A nanobody against an FMN-binding domain-containing protein from Bacteroidales

Let us begin with the surface our nanobody covers. On the target, an FMN-binding domain-containing protein from Bacteroidales, a strand runs into a loop and the loop into a helix. This stretch offers backbone groups for hydrogen bonding, along with a mixture of charged, polar and hydrophobic side chains.

Here is the target: MKIRNLLLTAAAVTTAAVAMTSGGSADDVMTRSADGTYVVNTTTLAPTVKGYAGATPLKIHIKNDRVVKIEALPNRESHNLFLRAEKGLFGKWTGKHVGEASKQKVDAVSGATYSSNAIKENVKRGLSYYRKHKK

And here is the starting nanobody: QLQLVESGGGLVQAGGSMRLSCAASGTISSYAFGWHRQAPGKQRELVARIWGDIANYDDSVKGRFTISRDNTKNTVYLQMNSLKVEDTAVYYCAAKKNSRYESWYGPFDYWGQGTQVTVSS

Predicted structure:
Amino acid sequence: MKIRNLLLTAAAVTTAAVAMTSGGSADDVMTRSADGTYVVNTTTLAPTVKGYAGATPLKIHIKNDRVVKIEALPNRESHNLFLRAEKGLFGKWTGKHVGEASKQKVDAVSGATYSSNAIKENVKRGLSYYRKHKK
Amino acid sequence: QLQLVESGGGLVQAGGSMRLSCAASGTISSYAFGWHRQAPGKQRELVARIWGDIANYDDSVKGRFTISRDNTKNTVYLQMNSLKVEDTAVYYCAAKKNSRYESWYGPFDYWGQGTQVTVSS
């Protein structure tokens, strides 16, 4: 209950500088496209979860309860270290049912431990949000 | 179509500083930018990128180089300090249409012609 209220407040703050005055029917954290794909933006779900230099927000695309794509949003991590973490980690969840992906233990990428751990927590919170809020 | 023109390159002694500029032909606020470099016989490599106020760097230049942008002048900068001979390369400015809802790790769509930076010992 309290976590949902904090997430809604944080989402409003995050998007107010860009386009919040128009008010859409879509959730600022999670949207559903015409083809049934949900996109979860983890920016406000893990604001205090830091890699080496800062947060590592993600977009997680989910269709038919399966993770179909994970995308990195802008971050302050080292480019080459974050790219290594991305290449080593995103495939661990992609293609899996959200139930399986939520339970999966994923090792940090060698040499990119902070980025890896921040990515893992963003995925965990994004999948949790999806499972609680999907129709 | 966004056009990009680099300037500010030249010859500098090791330990010195130099600032590169990338002038864009239009409004830059909805673009991500990157500086890349290519040394002779090497592959082009990303040096730094920026979207809004969020920047990241290759480890080889972190702490020495700073990417910045001035939206009122439609210009992106690369401040290079503590230059080393291995920083010698052609430096390219590149841009990609981007928003906070799109990945910025995809390929860049627009490229300048490059500016030579030569660091002498």
């Amino acid at each position: 209950m309290k976590i949902r209220n904090l997430l809604l407040t944080a989402a409003a703050v995050t998007t107010a500088a860009v386009a919040m005055t128009s008010g859409g029917s879509a959730d600022d954290v999670m949207t559903r496209s015409a083809d049934g794909t949900y996109v979860v933006n983890t920016t406000t779900l893990a604001p205090t979860v830091k890699g080496y230099a800062g947060a590592t927000p993600l977009k997680i695309h989910i269709k038919n309860d399966r993770v179909v794509k994970i995308e990195a949003l802008p971050n302050r991590e080292s480019h080459n270290l974050f790219l290594r973490a991305e290449k080593g980690l995103f495939g661990k969840w992609t293609g899996k049912h959200v139930g399986e992906a939520s339970k999966q233990k994923v090792d940090a990428v060698s040499g990119a431990t902070y980025s890896s751990n921040a990515i893992k927590e963003n995925v965990k919170r994004g999948l949790s949000y999806y499972r609680k809020h999907k129709k | 179509q966004l056009q990009l023109v680099e300037s500010g390159g030249g010859l500098v002694q090791a330990g010195g500083s130099m600032r590169l500029s990338c002038a864009a032909s239009g409004t830059i606020s909805s673009y991500a930018f990157g500086w890349h470099r290519q040394a002779p016989g090497k592959q082009r490599e990303l040096v730094a990128r920026i979207w809004g106020d969020i920047a990241n760097y290759d480890d080889s230049v972190k702490g020495r180089f700073t990417i910045s942008r001035d939206n009122t002048k439609n210009t992106v900068y690369l401040q290079m300090n503590s230059l080393k001979v291995e920083d010698t390369a052609v430096y390219y400015c590149a841009a990609k249409k981007n928003s906070r809802y799109e990945s910025w790790y995809g390929p860049f769509d627009y490229w300048g012609q490059g500016t030579q930076v030569t660091v002498s010992s």

All structures, and all verdicts on binding, are computed rather than measured. Numbering runs sequentially along each chain, with no antibody scheme.

At the start, the binder's CDR2 follows the target from Pro74 to His79, while its CDR3 reaches from Lys59 and Glu71 in the target's strands to Phe82 in the helix. Each step builds on the best design so far and is compared with it.

We first try arginine in place of Ile54 and tyrosine in place of Asn56, both in CDR2. Seemingly, this variant's predicted affinity is lower than the starting design's. Ile54 had rested against target Pro74, Asn75 and Arg76, while Asn56 hydrogen-bonded to the backbone of target Asn75 and Glu77. Larger side chains may fit poorly here, but the variant has no reliable pose to inspect, and we leave it behind.

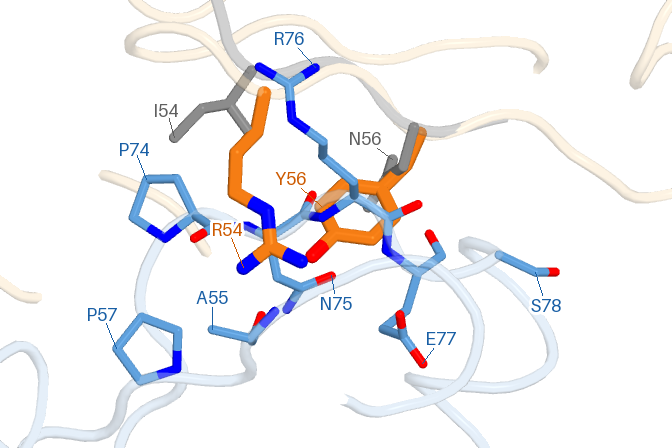
Arginine in place of Ile54 and tyrosine in place of Asn56, with old side chains gray, new ones orange, and target residues, including Pro74 to Ser78, blue. Throughout, dashed lines are the polar contacts of just the one model drawn; the text goes by what most predictions agree on, which may be fewer bonds.

Next, arginine in place of Ile54 comes with isoleucine in place of Arg100, in CDR3. By prediction, this variant probably binds less strongly. Arg100 had only grazed target Asn41, Thr43 and Leu73. The new pose is uncertain, but both variants so far put a positive charge at a position beside target Arg76, so repulsion is one possible cause.

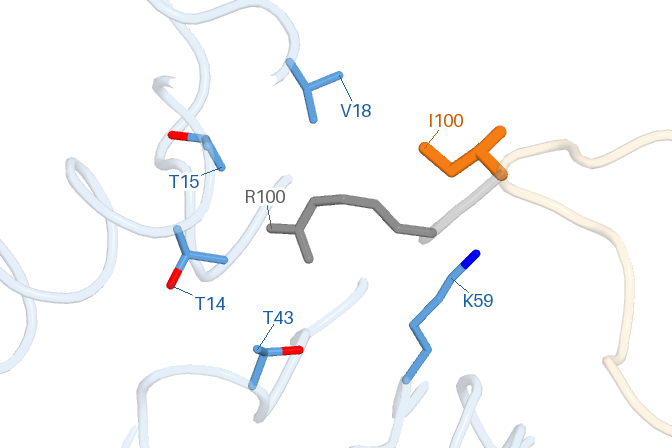
Isoleucine in place of Arg100, shown with target Val18, Thr43 and Lys59.

With asparagine in place of Trp51 and tyrosine in place of Trp104, the modelled association seems to deteriorate. These tryptophans, from CDR2 and CDR3, both lay against target Pro74. Proline sits well on a broad aromatic face, so smaller side chains plausibly give up useful packing, though no dependable structure confirms it. We still hold the starting design.

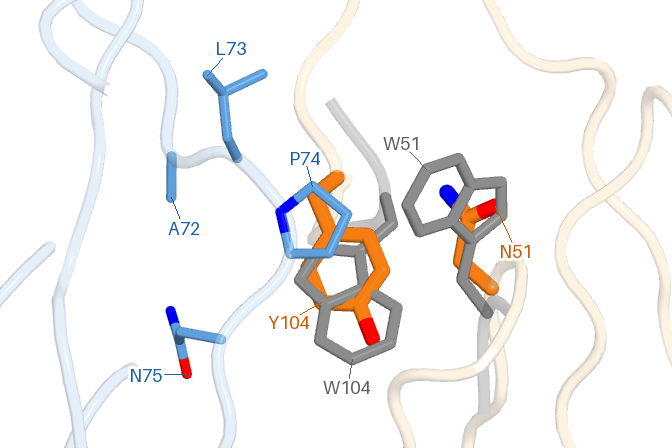
Asparagine in place of Trp51 and tyrosine in place of Trp104, near target Ala72 to Asn75.

Now take asparagine in place of Ala55, in CDR2, and phenylalanine in place of Asn98, in CDR3. The computed affinity appears higher. Asn55 brushes target Asn75 and Arg76, just as alanine did. Asn98 had no steady partner, whereas Phe98 lies against target Pro74. The binder also shifts, bringing its Asp58 against target Asn80. The ring on proline is a tempting explanation, but we cannot separate the substitutions. Both go forward.

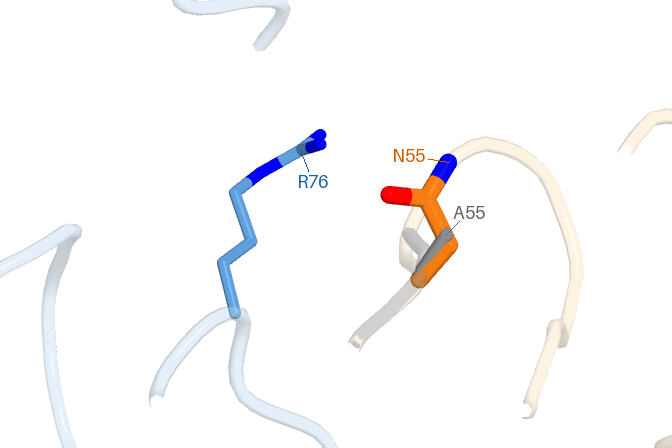
Asparagine in place of binder Ala55, beside target Arg76.

Within CDR3, we try aspartate in place of Glu102 and phenylalanine in place of Tyr105. This variant is expected to bind more strongly. As the pose shifts, position 102 trades light contact with target Lys59 and Leu73 for light contact with Ala72, Leu73 and Pro74. Phe105 keeps tyrosine's packing against target Ala72, His79 and Phe82, and adds Leu83 and Glu86. A ring without its hydroxyl may settle better against the helix, although the aspartate could contribute too. We keep both.

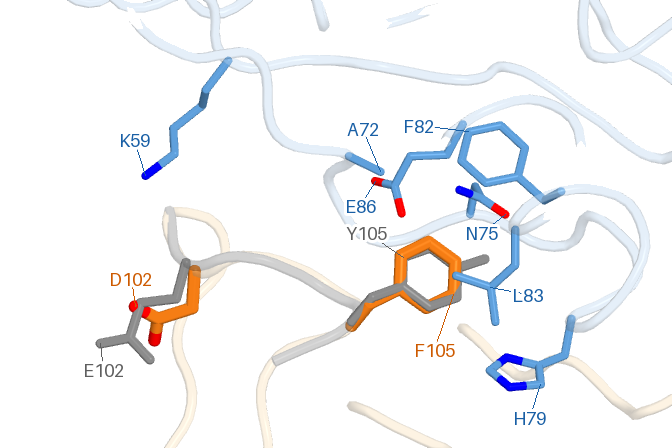
Aspartate in place of Glu102 and phenylalanine in place of Tyr105, with target Lys59, Ala72, His79, Phe82, Leu83 and Glu86.

With leucine in place of Arg49 and glutamine in place of Asn56, both in CDR2, the predicted association seems to deteriorate sharply. Arg49 had just reached target His79, and Asn56 had leaned on target Arg76 while bonding to the Glu77 backbone. The variant cannot be placed with confidence, so the cause stays open, and we drop the pair.

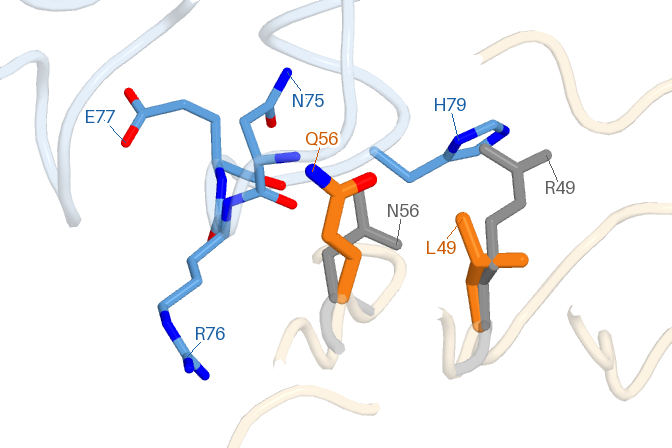
Leucine in place of Arg49 and glutamine in place of Asn56, near target Asn75, Arg76, Glu77 and His79.

Consider glutamate in place of Asp53, phenylalanine in place of Ile54 and alanine in place of Ser103. Seemingly, the modelled affinity is far below that of the best design so far. In CDR2, the Asp53 backbone had bonded to target Arg76, and Ile54 had covered target Pro74 and Asn75. In CDR3, Ser103 had met target Glu71. Extra bulk may crowd the target's loop, but without a trustworthy pose that is a guess.

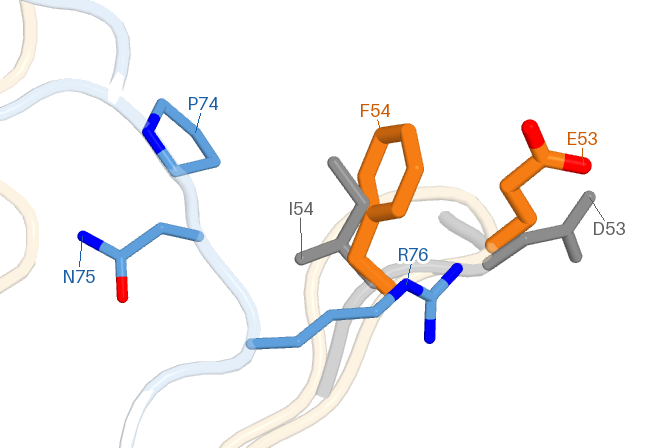
Glutamate in place of Asp53 and phenylalanine in place of Ile54, beside target Pro74, Asn75 and Arg76.

The next step puts glutamine in place of Arg49, proline in place of Ile54 and histidine in place of Asn56. This variant probably binds much less strongly, the computation suggests. The old side chains lined the target between Pro74 and His79, and where the new ones sit is unresolved. Proline restricts the backbone and could distort CDR2. None is retained.

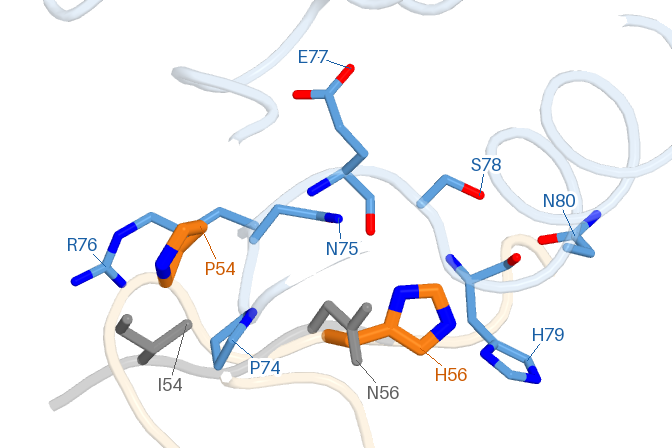
Proline in place of Ile54 and histidine in place of Asn56, along target Pro74 to Asn80.

With glutamine in place of Asn56 and serine in place of Asp109, the computed association seems to weaken. The longer amide keeps the bond to the target's Glu77 backbone and adds bonds to Asn75 and His79. Position 109, in CDR3, has no lasting contact either way. Binder Asp53 gains a salt bridge to target Arg76, while binder Trp104 loses its bond to the target's Asn75 backbone. These contacts do not readily explain the decline, and we set the pair aside.

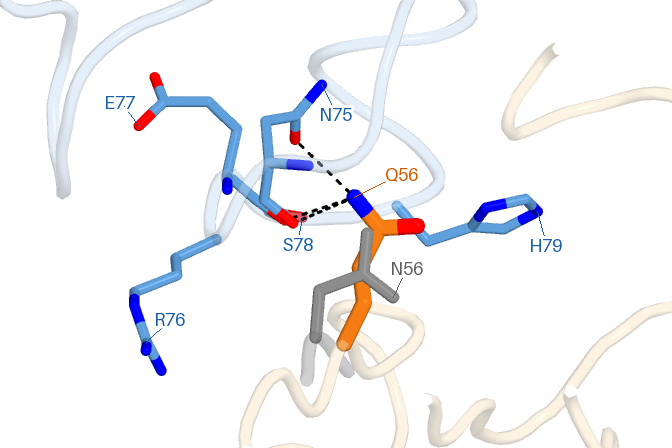
Glutamine in place of Asn56, beside target Asn75 to His79.

Now comes serine in place of Tyr57, with methionine in place of Asp102. The predicted affinity appears far lower. Ser57 preserves CDR2's backbone bond to target His79, and Met102, like aspartate, only skims the target. Binder Asp58 gains a hydrogen bond to target Asn80, but binder Asp59 loses its own, and Trp104 loses its bond to target Asn75. The damage may be indirect, through the shape of the binder's loops. Neither substitution stays.

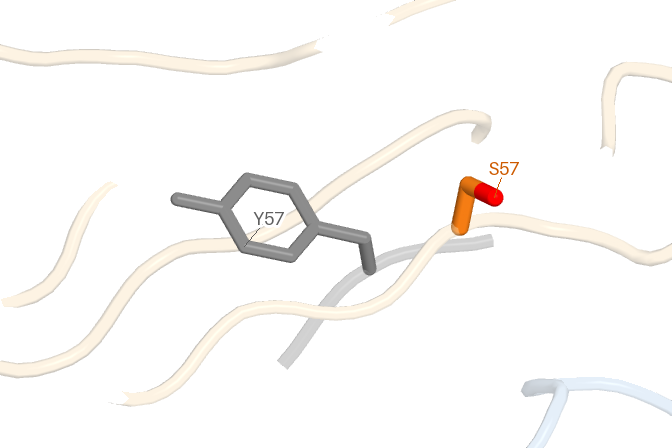
Serine in place of Tyr57, with no target residue near enough to draw.

In CDR2, we try tyrosine in place of Arg49, histidine in place of Asn55 and tryptophan in place of Tyr57. This variant is expected to bind far less strongly. Arg49 and Asn55 had made only glancing contacts, and Tyr57 had held target His79 through its backbone. No convincing pose emerges, so we can only suspect that the new rings are hard to accommodate together.

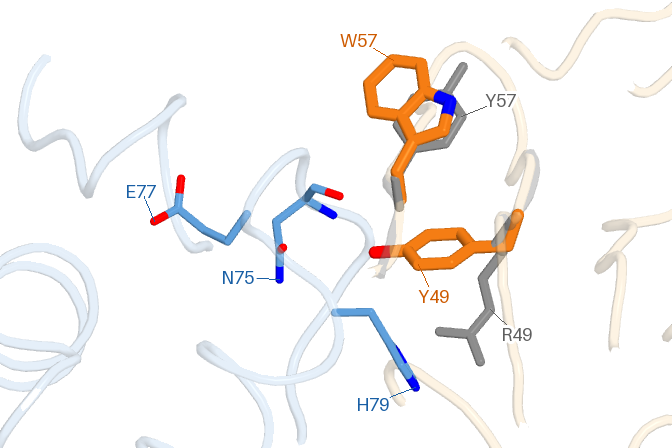
Tyrosine in place of Arg49 and tryptophan in place of Tyr57, near target Asn75, Glu77 and His79.

With glycine in place of Arg49, serine in place of Asn55 and arginine in place of Tyr101, the modelled association seems to worsen greatly. The backbone of Tyr101, in CDR3, had bonded to target Lys59. Arginine might repel that lysine, and glycine might loosen CDR2, but the new pose is too uncertain to tell. The best design so far stands.

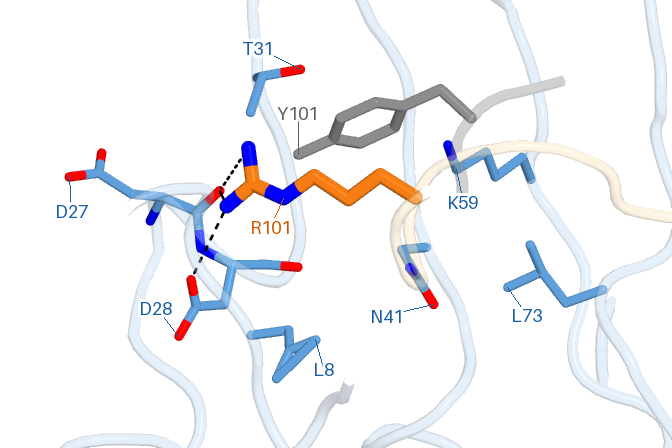
Arginine in place of Tyr101, shown with target Asp27, Asp28, Asn41, Lys59 and Leu73.

Next we put serine in place of Asp53, asparagine in place of Ser103 and valine in place of Phe105. Seemingly, the computed affinity is much lower. Asp53 and Ser103 had engaged target Arg76 and Glu71, and Phe105 had spread across the target's helix. Valine is probably too short to do that, although three substitutions and no reliable structure leave the blame unassigned. We discard them.

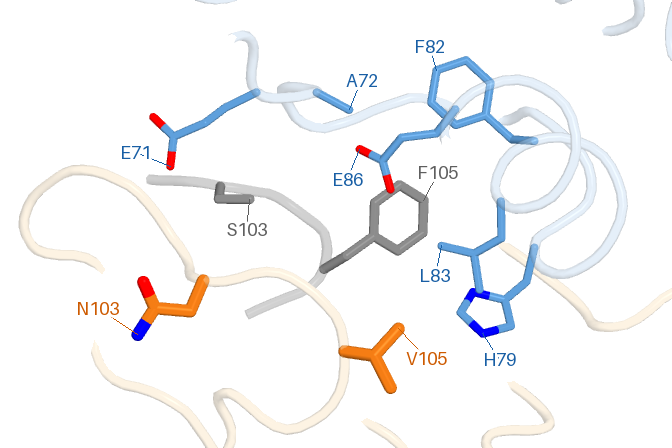
Asparagine in place of Ser103 and valine in place of Phe105, with target Glu71, Ala72, His79, Phe82, Leu83 and Glu86.

Take threonine in place of Tyr57, phenylalanine in place of Tyr101 and glycine in place of Ser103. By prediction, this variant probably binds far less strongly. The binder shifts, and although Phe101 keeps the backbone bond to target Lys59, Thr57 loses the one to target His79, and Gly103 hardly reaches target Glu71. Even a backbone bond may depend on the side chains that position it. These substitutions go no further.

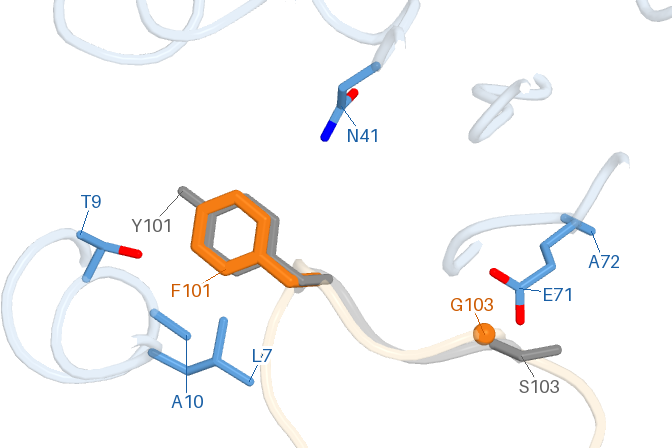
Phenylalanine in place of Tyr101 and glycine in place of Ser103, with target Asn41, Glu71 and Ala72.

With leucine in place of Ala32, glutamine in place of Asn56 and lysine in place of Arg100, the predicted association seems to improve. Position 32, in CDR1, still has no steady contact, and position 100 still grazes target Leu73 and Pro74. Gln56 bonds to the backbone of target Asn75 as well as Glu77. Binder Asp53 exchanges its backbone bond to target Arg76 for a salt bridge, Asp58 bonds to target Asn80, and Ile54 leaves target Pro74 and Asn75. Since Gln56 also appears in two poorer variants, we cannot credit it alone. All three are kept.

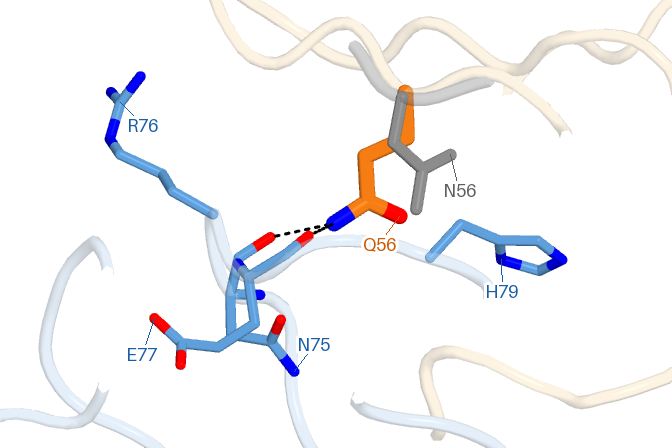
Glutamine in place of Asn56, with target Asn75, Arg76, Glu77 and His79.

That gives us the overall best design, predicted to bind far better than the start. It carries Leu32, Asn55, Gln56, Phe98, Lys100, Asp102 and Phe105.

Here is its sequence: QLQLVESGGGLVQAGGSMRLSCAASGTISSYLFGWHRQAPGKQRELVARIWGDINQYDDSVKGRFTISRDNTKNTVYLQMNSLKVEDTAVYYCAAKKFSKYDSWFGPFDYWGQGTQVTVSS

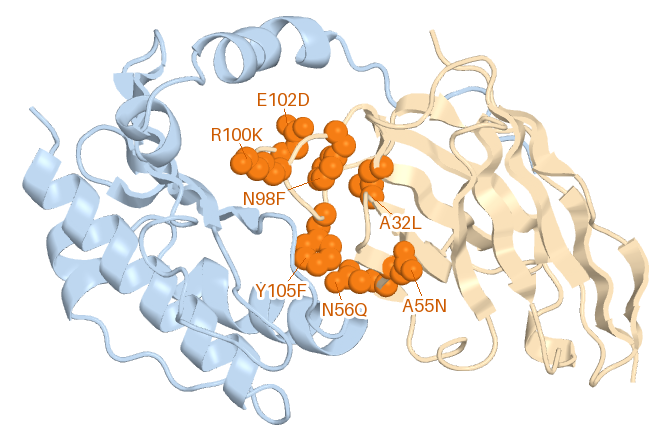
The whole final complex, with the target pale blue, the binder pale orange and side chains that differ from the start as orange spheres.

So what does this target want? The predictions favor aromatic packing at two places: binder Trp51, Phe98 and Trp104 around target Pro74, and binder Phe105 against the helix, with framework Leu46 also meeting target His79. Around these they favor polar partners, with binder Arg49 bonding to target His79, Asp53 pairing with target Arg76, an amide at position 56 reaching the target's loop backbone, and Asp58 and Asp59 holding target Asn80. Binder Tyr101 and Ser103 meet the strands.

They disfavor the combinations that shrink the binder's aromatic contacts, or that replace its Arg49, Ile54, Tyr57, Tyr101 or Ser103. Every step changes several residues, so each warning is an inference. The designs the predictions favor keep broad rings on the target's proline and helix, and spare CDR2 extra aromatic bulk or positive charge beside target Arg76.